Researcher: The surface this antibody Fv covers is a patch of strands and adjoining loops on a Streptomyces protein of peptidase inhibitor family I36.

The target sequence is: MRRAVHIKAAATALAGAAAFCLLKPAPAVASTAYGCDWPKVCFYLTGDDWSRRAPTAGYEDITRHFQELGPRSKGADWVFNSRNDDRALIRYTFGGRTGEVCLGPNKSLSLGAHTTVTHIKIEDSRAC

The starting design is: VH: QVQLVQSGAEVKKPGSSVKVSCKASGYTSDNHFINWVRQAPGQGLEWMGRVNDDGSLRDYAEKFKKRVTITADKSTSTAYMELSSLRSEDTAVYYCARGINLEGELDYWGQGTLVTVSS VL: EIVLTQSPDFQSVTPKEKVTITCSANSAVEYMYWYQQKPDQSPKLWVHGTSKLASGVPSRFSGSGSGTDFTLTINSLEAEDAATYYCHHSESFPWTFGGGTKVEIK

Predicted complex (target, then binder):
Amino acid sequence: MRRAVHIKAAATALAGAAAFCLLKPAPAVASTAYGCDWPKVCFYLTGDDWSRRAPTAGYEDITRHFQELGPRSKGADWVFNSRNDDRALIRYTFGGRTGEVCLGPNKSLSLGAHTTVTHIKIEDSRAC
Amino acid sequence: QVQLVQSGAEVKKPGSSVKVSCKASGYTSDNHFINWVRQAPGQGLEWMGRVNDDGSLRDYAEKFKKRVTITADKSTSTAYMELSSLRSEDTAVYYCARGINLEGELDYWGQGTLVTVSS
Amino acid sequence: EIVLTQSPDFQSVTPKEKVTITCSANSAVEYMYWYQQKPDQSPKLWVHGTSKLASGVPSRFSGSGSGTDFTLTINSLEAEDAATYYCHHSESFPWTFGGGTKVEIK
């Protein structure tokens, strides 16, 4: 029986190189906060997922257009942007209306029980 | 325990400005919102705008947009509301209130700051 | 701008009787919120998401409604329930409140 797994990004720094390099400085390790590895924007379907630091999806591509969220991110209760220099635009619905919010670098956002996030666009700009 | 503590009452002359502070404690303020709502004597509640924890997100009611500036200082967990060109109609109790998400329910309120505008 | 019209403006009600407060919107609203305010106090979140009682709110309160018509009900009025009640929406900016319904004990 296959276990359900989170969507994994391949952008993880290679820690193995440091183990083989005697007296050399280790490569810089990507930061991790709330279980979200740099450079992802991580989604947490429930408050329990957030409390356990267990993202249910992550996105890392800078795109020209909004990407529709998949089933492990759509309707998430929390979002965290682990990026240091890039903002994430988040599209959502609430009360039958569509809205948009900008989530700056290293910021989290609680969305609310009746808010459904639907799309993301990561942009090469830090300022909201 | 969540608390929002506001600055004290002020008496102002028409044409001047007032800046009210709201210091939050008892929770992490990461991207929580502070909303400003006023209540004229004997009247109902009027939403003015909101700001997140570091001031990067701000929304204003169109009625106030030209006269109000809402800011935040993350290092002190304090939000500010400045209302300029004061008129006697601006006499009210000004409340700050916390919103923890995008939906805008206001779960904790400050004690209110009476601003009196008179000649 | 969405306008919320509360009715009645004022009720004087005998203890233990039912109180019904209505809130009508001039266009559809998905969720309604209610606040209780006692004299010289800050408002308190009372009902969120139309029907969910805030922490500490007695079960004699209930919220209901959809579309343009929403109701706050107190099934058996207690002395401590004397207050002004405001409905509130966050459907779109600006967020607005109803005009309030003052409930008094008679």
């Amino acid at each position: 029986m296959r276990r359900a797994v989170h969507i994994k990004a391949a952008a993880t720094a290679l820690a193995g190189a440091a183990a083989f390099c005697l007296l050399k400085p280790a490569p810089a390790v990507a930061s991790t906060a709330y279980g979200c590895d740099w450079p992802k924007v991580c989604f947490y379907l429930t408050g329990d997922d957030w409390s356990r630091r267990a993202p249910t999806a992550g996105y890392e591509d800078i795109t020209r257009h909004f990407q529709e969220l998949g089933p492990r991110s759509k309707g998430a209760d929390w979002v965290f942007n682990s990026r240091n220099d890039d903002r994430a635009l988040i599209r959502y619905t609430f009360g039958g209306r569509t809205g948009e919010v900008c989530l700056g670098p290293n910021k989290s956002l609680s969305l609310g029980a009746h808010t459904t996030v639907t799309h993301i666009k990561i942009e090469d700009s830090r300022a909201c | 325990q969540v608390q929002l503590v506001q600055s004290g009452a002020e008496v102002k002359k028409p044409g001047s400005s007032v800046k009210v502070s709201c210091k939050a404690s008892g929770y992490t303020s990461d991207n929580h919102f502070i909303n400003w709502v006023r209540q004229a004597p004997g009247q109902g509640l009027e939403w003015m705008g909101r700001v997140n924890d570091d001031g990067s997100l701000r929304d204003y009611a169109e009625k106030f947009k030209k006269r109000v500036t809402i800011t935040a200082d993350k290092s002190t967990s304090t939000a500010y509301m400045e209302l300029s060109s004061l008129r006697s109609e601006d006499t009210a109790v000004y409340y700050c209130a916390r919103g923890i998400n995008l939906e805008g329910e206001l779960d904790y309120w400050g004690q209110g700051t009476l601003v009196t505008v008179s000649s | 701008e969405i306008v919320l019209t509360q009715s009645p403006d004022f009720q004087s009600v005998t203890p233990k009787e039912k109180v019904t407060i209505t809130c009508s919107a001039n266009s559809a609203v998905e969720y309604m919120y209610w606040y209780q305010q006692k004299p010289d106090q800050s408002p308190k979140l009372w009902v969120h998401g139309t029907s969910k009682l805030a922490s500490g709110v007695p079960s004699r309160f209930s919220g209901s409604g959809s579309g343009t018509d929403f109701t706050l009900t107190i099934n058996s009025l207690e002395a401590e329930d004397a207050a002004t009640y405001y409905c509130h929406h966050s459907e779109s900016f600006p967020w607005t409140f109803g005009g309030g319904t003052k409930v008094e004990i008679k």

What holds them together?

Modeller: Every structure and outcome here is a computed prediction, not a measurement. HC and LC mark the binder's heavy and light chains, each numbered sequentially; unmarked residues belong to the target.

HC Leu102 rests against hydrophobic Tyr92, Val101, Leu109 and Leu111, while HC Glu103 hydrogen-bonds to the backbone from Ala113 to Thr115. HC Asp53 and HC Asp54 form salt bridges with Lys107. This design is our reference until a candidate improves on it.

Researcher: What does HC Asp54→Leu + LC Ser90→Arg do?

Modeller: It is expected to reduce affinity sharply. Leucine cannot keep the CDR-H2 salt bridge to Lys107, and arginine adds bulk and charge where CDR-L3 grazes Phe94. The model finds no reliable placement, so the cause is uncertain.

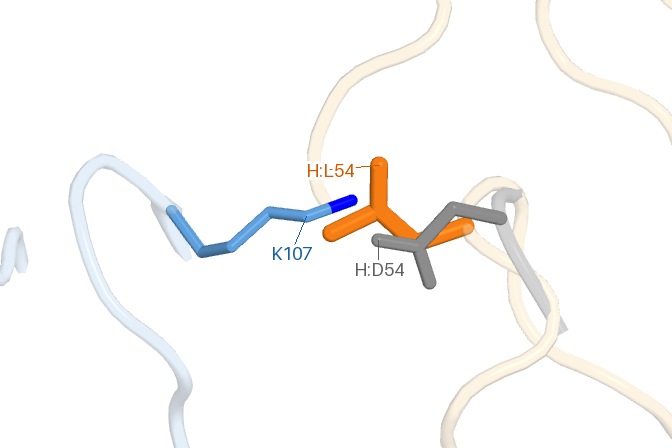
HC Asp54→Leu overlaid on the reference pose near Lys107, with the old side chain gray, the new one orange and target residues blue. In every panel, a dashed line is a polar contact in that particular model; the discussion ignores those that don't recur across predictions.

Researcher: And HC Asn31→Tyr + LC Glu30→Leu + LC Ser90→Trp + LC Glu91→Asn?

Modeller: By the model, this candidate is far less likely to bind. In the reference, HC Asn31 in CDR-H1 hydrogen-bonds to the Ser108 backbone, and both glutamates touch Gly95. The large new rings may fit poorly, but no dependable structure shows it.

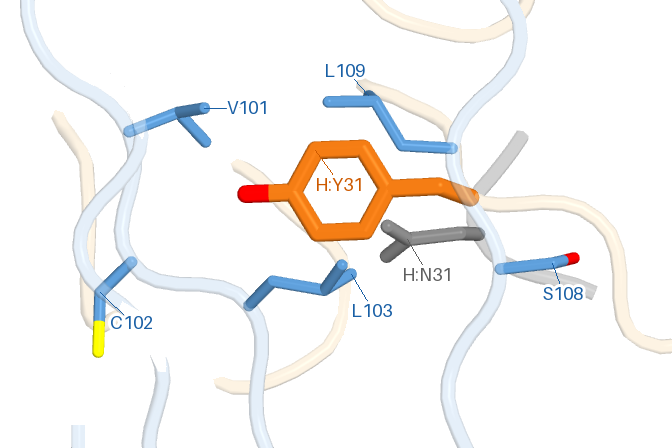
HC Asn31→Tyr with target Val101, Ser108 and Leu109.

Researcher: How about HC Ser56→Arg + HC Leu102→Lys?

Modeller: Expected affinity drops steeply. HC Ser56 only brushes Cys128, whereas HC Leu102 in CDR-H3 occupies the hydrophobic patch. Burying a charge there is plausibly costly, though the new contacts are unresolved.

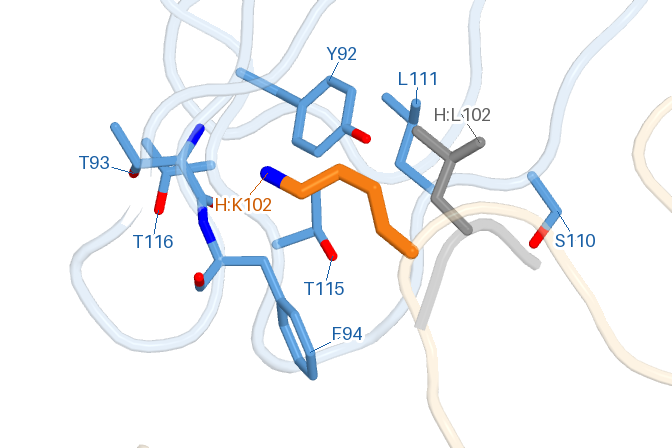
HC Leu102→Lys overlaid on the reference pose near target Tyr92, Phe94 and Leu111.

Researcher: What follows from HC Asn31→Asp + LC Glu30→Tyr + LC Tyr31→Arg + LC Trp95→Ser?

Modeller: Binding becomes much less likely in the model. CDR-L1 gives up the ring lying against Phe94 and His114, and CDR-H1 gains a charge at its Ser108 contact. With the arrangement uncertain, no single substitution can be blamed.

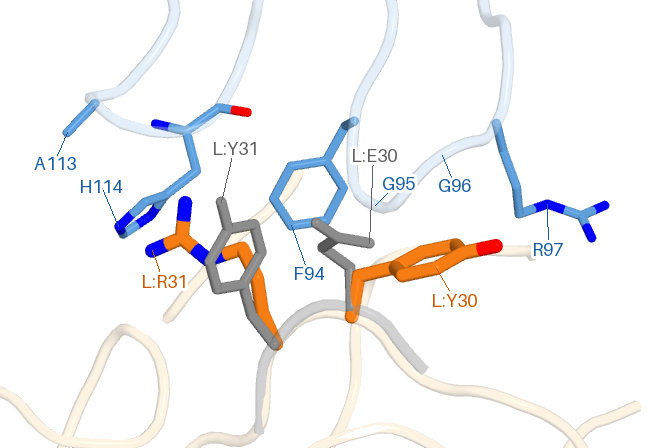
LC Glu30→Tyr + LC Tyr31→Arg overlaid on the reference pose near target Phe94, Gly95 and His114.

Researcher: What about HC Asp54→Gln + HC Asn101→Ala?

Modeller: The pair is expected to reduce affinity greatly. Glutamine removes a charge facing Lys107, and alanine shortens a CDR-H3 residue lying along Ser110, Leu111 and Gly112. Either could matter; the predicted complex is too uncertain to say.

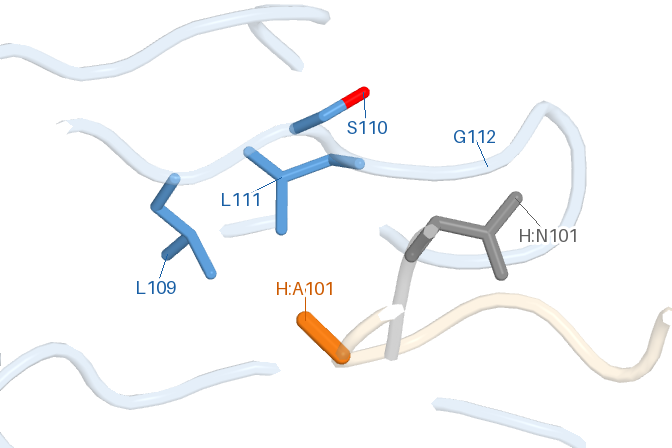
HC Asn101→Ala with target Ser110, Leu111 and Gly112.

Researcher: And HC Asp30→Glu + HC Leu102→His?

Modeller: This candidate is less likely to bind, by the model. The binder sits differently: HC Glu30 lacks the aspartate's hydrogen bond to the Ser108 backbone, and HC His102 leaves the hydrophobic patch, merely skimming Ser108. A polar ring may suit that patch poorly.

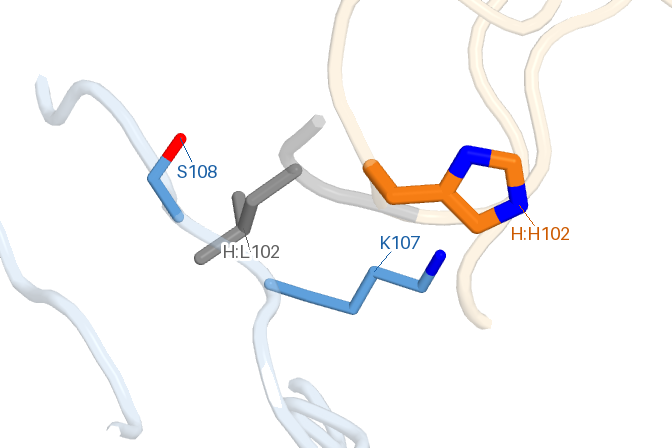
HC Leu102→His near target Lys107 and Ser108, with the reference binder overlaid on the new pose.

Researcher: How does HC Ile100→Leu + HC Glu103→Asp fare?

Modeller: A large reduction in affinity is expected. In the reference, HC Ile100 just reaches Ser110 and HC Glu103 holds the loop around His114. Aspartate keeps the charge with less reach, but without a trustworthy placement, the contacts do not explain the loss.

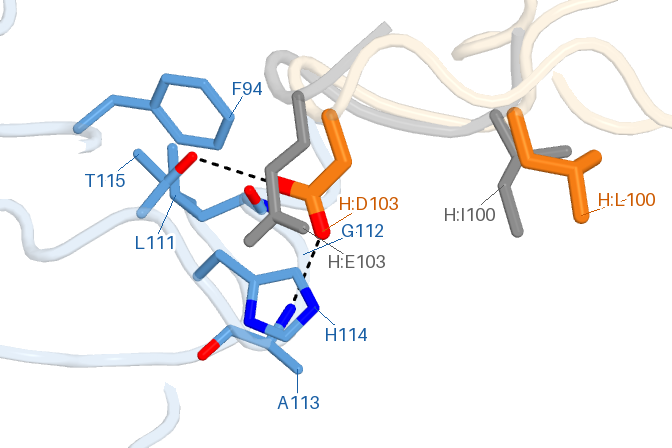
HC Ile100→Leu + HC Glu103→Asp with target Phe94 and Leu111 through Thr115.

Researcher: What of HC Asp30→Ser + HC Leu102→Gly + LC Glu91→Tyr + LC Ser92→Leu?

Modeller: The model makes binding far less likely. Glycine removes the side chain covering the hydrophobic patch, a plausible cost, while the other substitutions alter residues near Ser108, Gly95 and Arg97. Where this binder would sit is unclear.

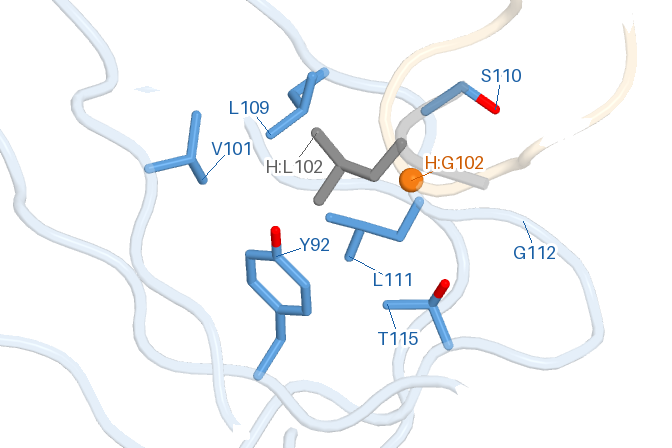
HC Leu102→Gly overlaid on the reference pose near target Tyr92, Val101, Leu109 and Leu111.

Researcher: And HC Asp54→Tyr + HC Leu102→Phe + LC Gly49→Ala + LC Ser90→Asn?

Modeller: Together they are expected to reduce affinity severely. Phenylalanine is hydrophobic but may be too bulky for leucine's place, and tyrosine cannot form the Lys107 salt bridge. The original LC residues make only glancing contact with His114 and Phe94. No convincing new arrangement emerges.

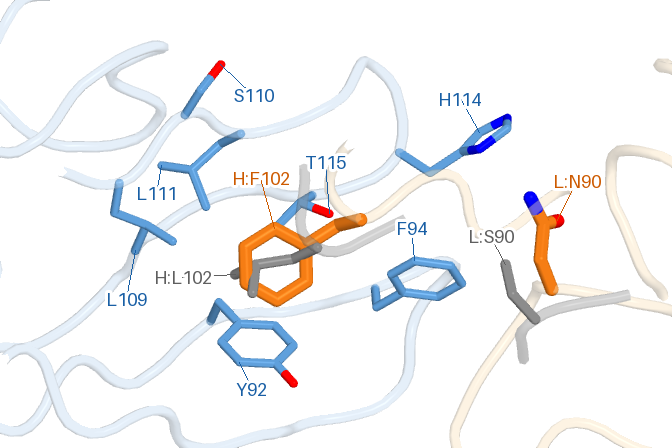
HC Leu102→Phe + LC Ser90→Asn with target Tyr92, Phe94 and Leu111.

Researcher: What does HC Gly55→Ile + LC Pro94→Tyr do?

Modeller: It is expected to enhance affinity, and becomes the reference. Where glycine has no lasting contact, HC Ile55 in CDR-H2 lies against Val101, Cys102 and Leu103, with a backbone hydrogen bond to Cys102. HC Ser56 also bonds to the Cys128 backbone. The Lys107 salt bridges disappear, so they seem dispensable here, as does the hydrogen bond from LC Glu91 to Arg97. Added hydrophobic contact probably helps, though LC Tyr94, which like the proline stays off the target, could contribute indirectly.

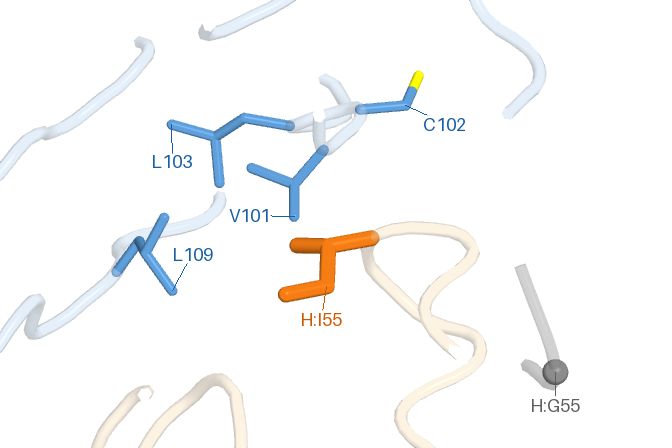
HC Gly55→Ile near target Val101, Cys102 and Leu103, with the earlier binder overlaid on the new pose.

Researcher: How about HC Ser29→Phe + HC Asp54→Asn + LC Val29→Ala + LC Glu30→Tyr?

Modeller: By the model it is more likely to bind, so all four substitutions join the reference. HC Asn54 turns aspartate's faint contacts into hydrogen bonds with the Gly104 and Ser108 backbones, and leans on Lys107. LC Tyr30 meets Gly95, whereas glutamate grazes His114. Neither chain's position 29 engages the target.

HC Asn31 gains contact with Trp78 and hydrogen bonds to Ser108 and Ser110. The bonds to Cys102 and Cys128 lapse, as does HC Asn101's contact with Ser110. The benefit belongs to the set.

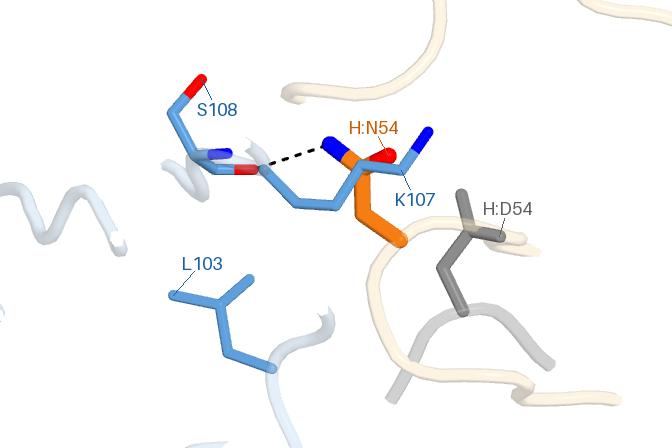
HC Asp54→Asn with target Leu103, Lys107 and Ser108.

Researcher: And HC Asn52→Asp + HC Asn54→Asp?

Modeller: Expected affinity falls sharply. HC Asp52 trades a marginal Leu109 contact for a Lys107 salt bridge, but HC Asp54 loses the bond to the Ser108 backbone, probably because aspartate lacks asparagine's side-chain donor. Hydrogen bonds from HC Asn31 and HC Ile100 to Ser110 also go, and HC Ile55 leaves Leu109. The salt bridge and a restored Cys128 bond apparently cannot compensate.

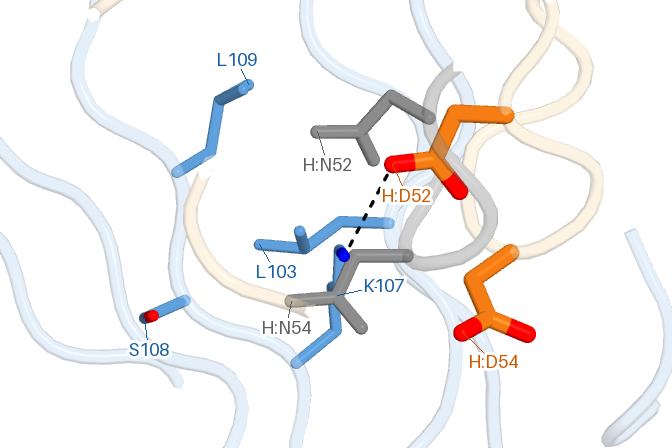
HC Asn52→Asp + HC Asn54→Asp with target Lys107, Ser108 and Leu109.

Researcher: What comes of HC Asn52→Trp + HC Leu102→Ala + LC Tyr30→Leu + LC Tyr94→Asp?

Modeller: This one is much less likely to bind, by the model. Alanine probably underfills the hydrophobic patch, tryptophan adds bulk near Leu109, and the ring against Gly95 is gone. The new contacts cannot be reliably assigned.

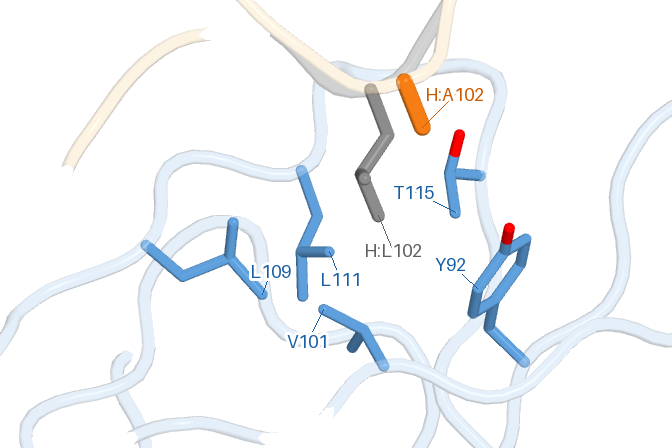
HC Leu102→Ala with target Tyr92, Val101, Leu109 and Leu111.

Researcher: What about HC Ile100→Leu + HC Glu103→Asp + LC Ser92→Leu + LC Trp95→Ser?

Modeller: The set is expected to enhance affinity greatly and is carried forward. HC Leu100 keeps the backbone bond to Ser110, and HC Asp103 still holds the loop backbone, though it loses a bond to the His114 side chain. In CDR-L3, LC Leu92 reaches Tyr92, which serine does not, while LC position 95 has no stable contact before or after. LC Glu91 gains a salt bridge with Arg97, HC Asn101 regains Ser110, and HC Leu102 adds Thr115.

Each substitution appears in an earlier, poorer candidate, and the HC pair alone is unfavorable in the starting design. Their effects therefore seem to depend on the surrounding sequence.

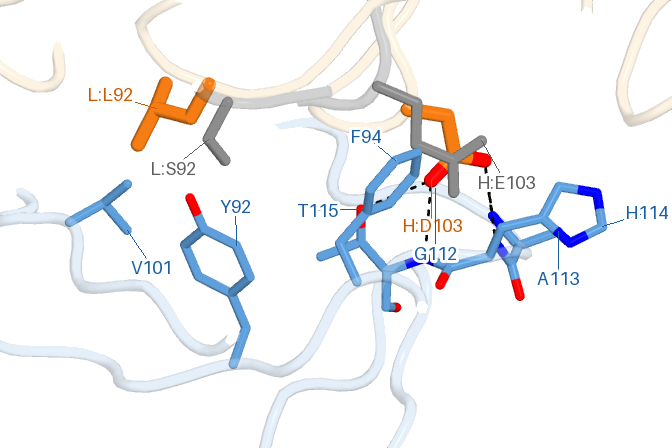
HC Glu103→Asp + LC Ser92→Leu with target Tyr92, Phe94 and Ala113 through Thr115.

Researcher: Which design is best overall?

Modeller: That candidate, which by the model is far more likely to bind than the starting design.

Its sequence is: VH: QVQLVQSGAEVKKPGSSVKVSCKASGYTFDNHFINWVRQAPGQGLEWMGRVNDNISLRDYAEKFKKRVTITADKSTSTAYMELSSLRSEDTAVYYCARGLNLDGELDYWGQGTLVTVSS VL: EIVLTQSPDFQSVTPKEKVTITCSANSAAYYMYWYQQKPDQSPKLWVHGTSKLASGVPSRFSGSGSGTDFTLTINSLEAEDAATYYCHHSELFYSTFGGGTKVEIK

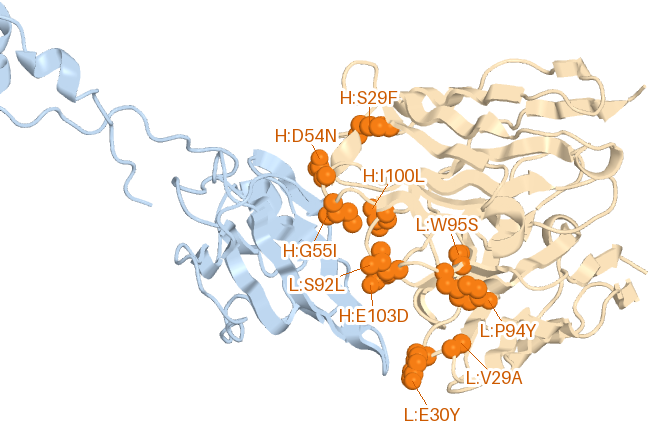
The final complex, with the target pale blue, the binder pale orange and side chains that differ from the start as orange spheres.

Researcher: What does this target want from a binder?

Modeller: The predictions favor aliphatic side chains over its hydrophobic strands: HC Leu102 at the center, HC Ile55 against Val101 and Leu103, and LC Leu92 against Tyr92. They also favor partners for its exposed backbone: an acid at HC position 103 for Ala113 through Thr115, and HC Asn31 and HC Asn54 around Ser108. LC Tyr30 and LC Tyr31 supply rings around Gly95 and Phe94, while LC Glu91 pairs with Arg97.

They argue against pursuing Lys107 with acids at the expense of backbone hydrogen bonds, and against making HC Leu102 charged, polar, aromatic or small. Every candidate combines substitutions, so these preferences are inferred from sets, and a substitution from an unfavorable set may still suit another background.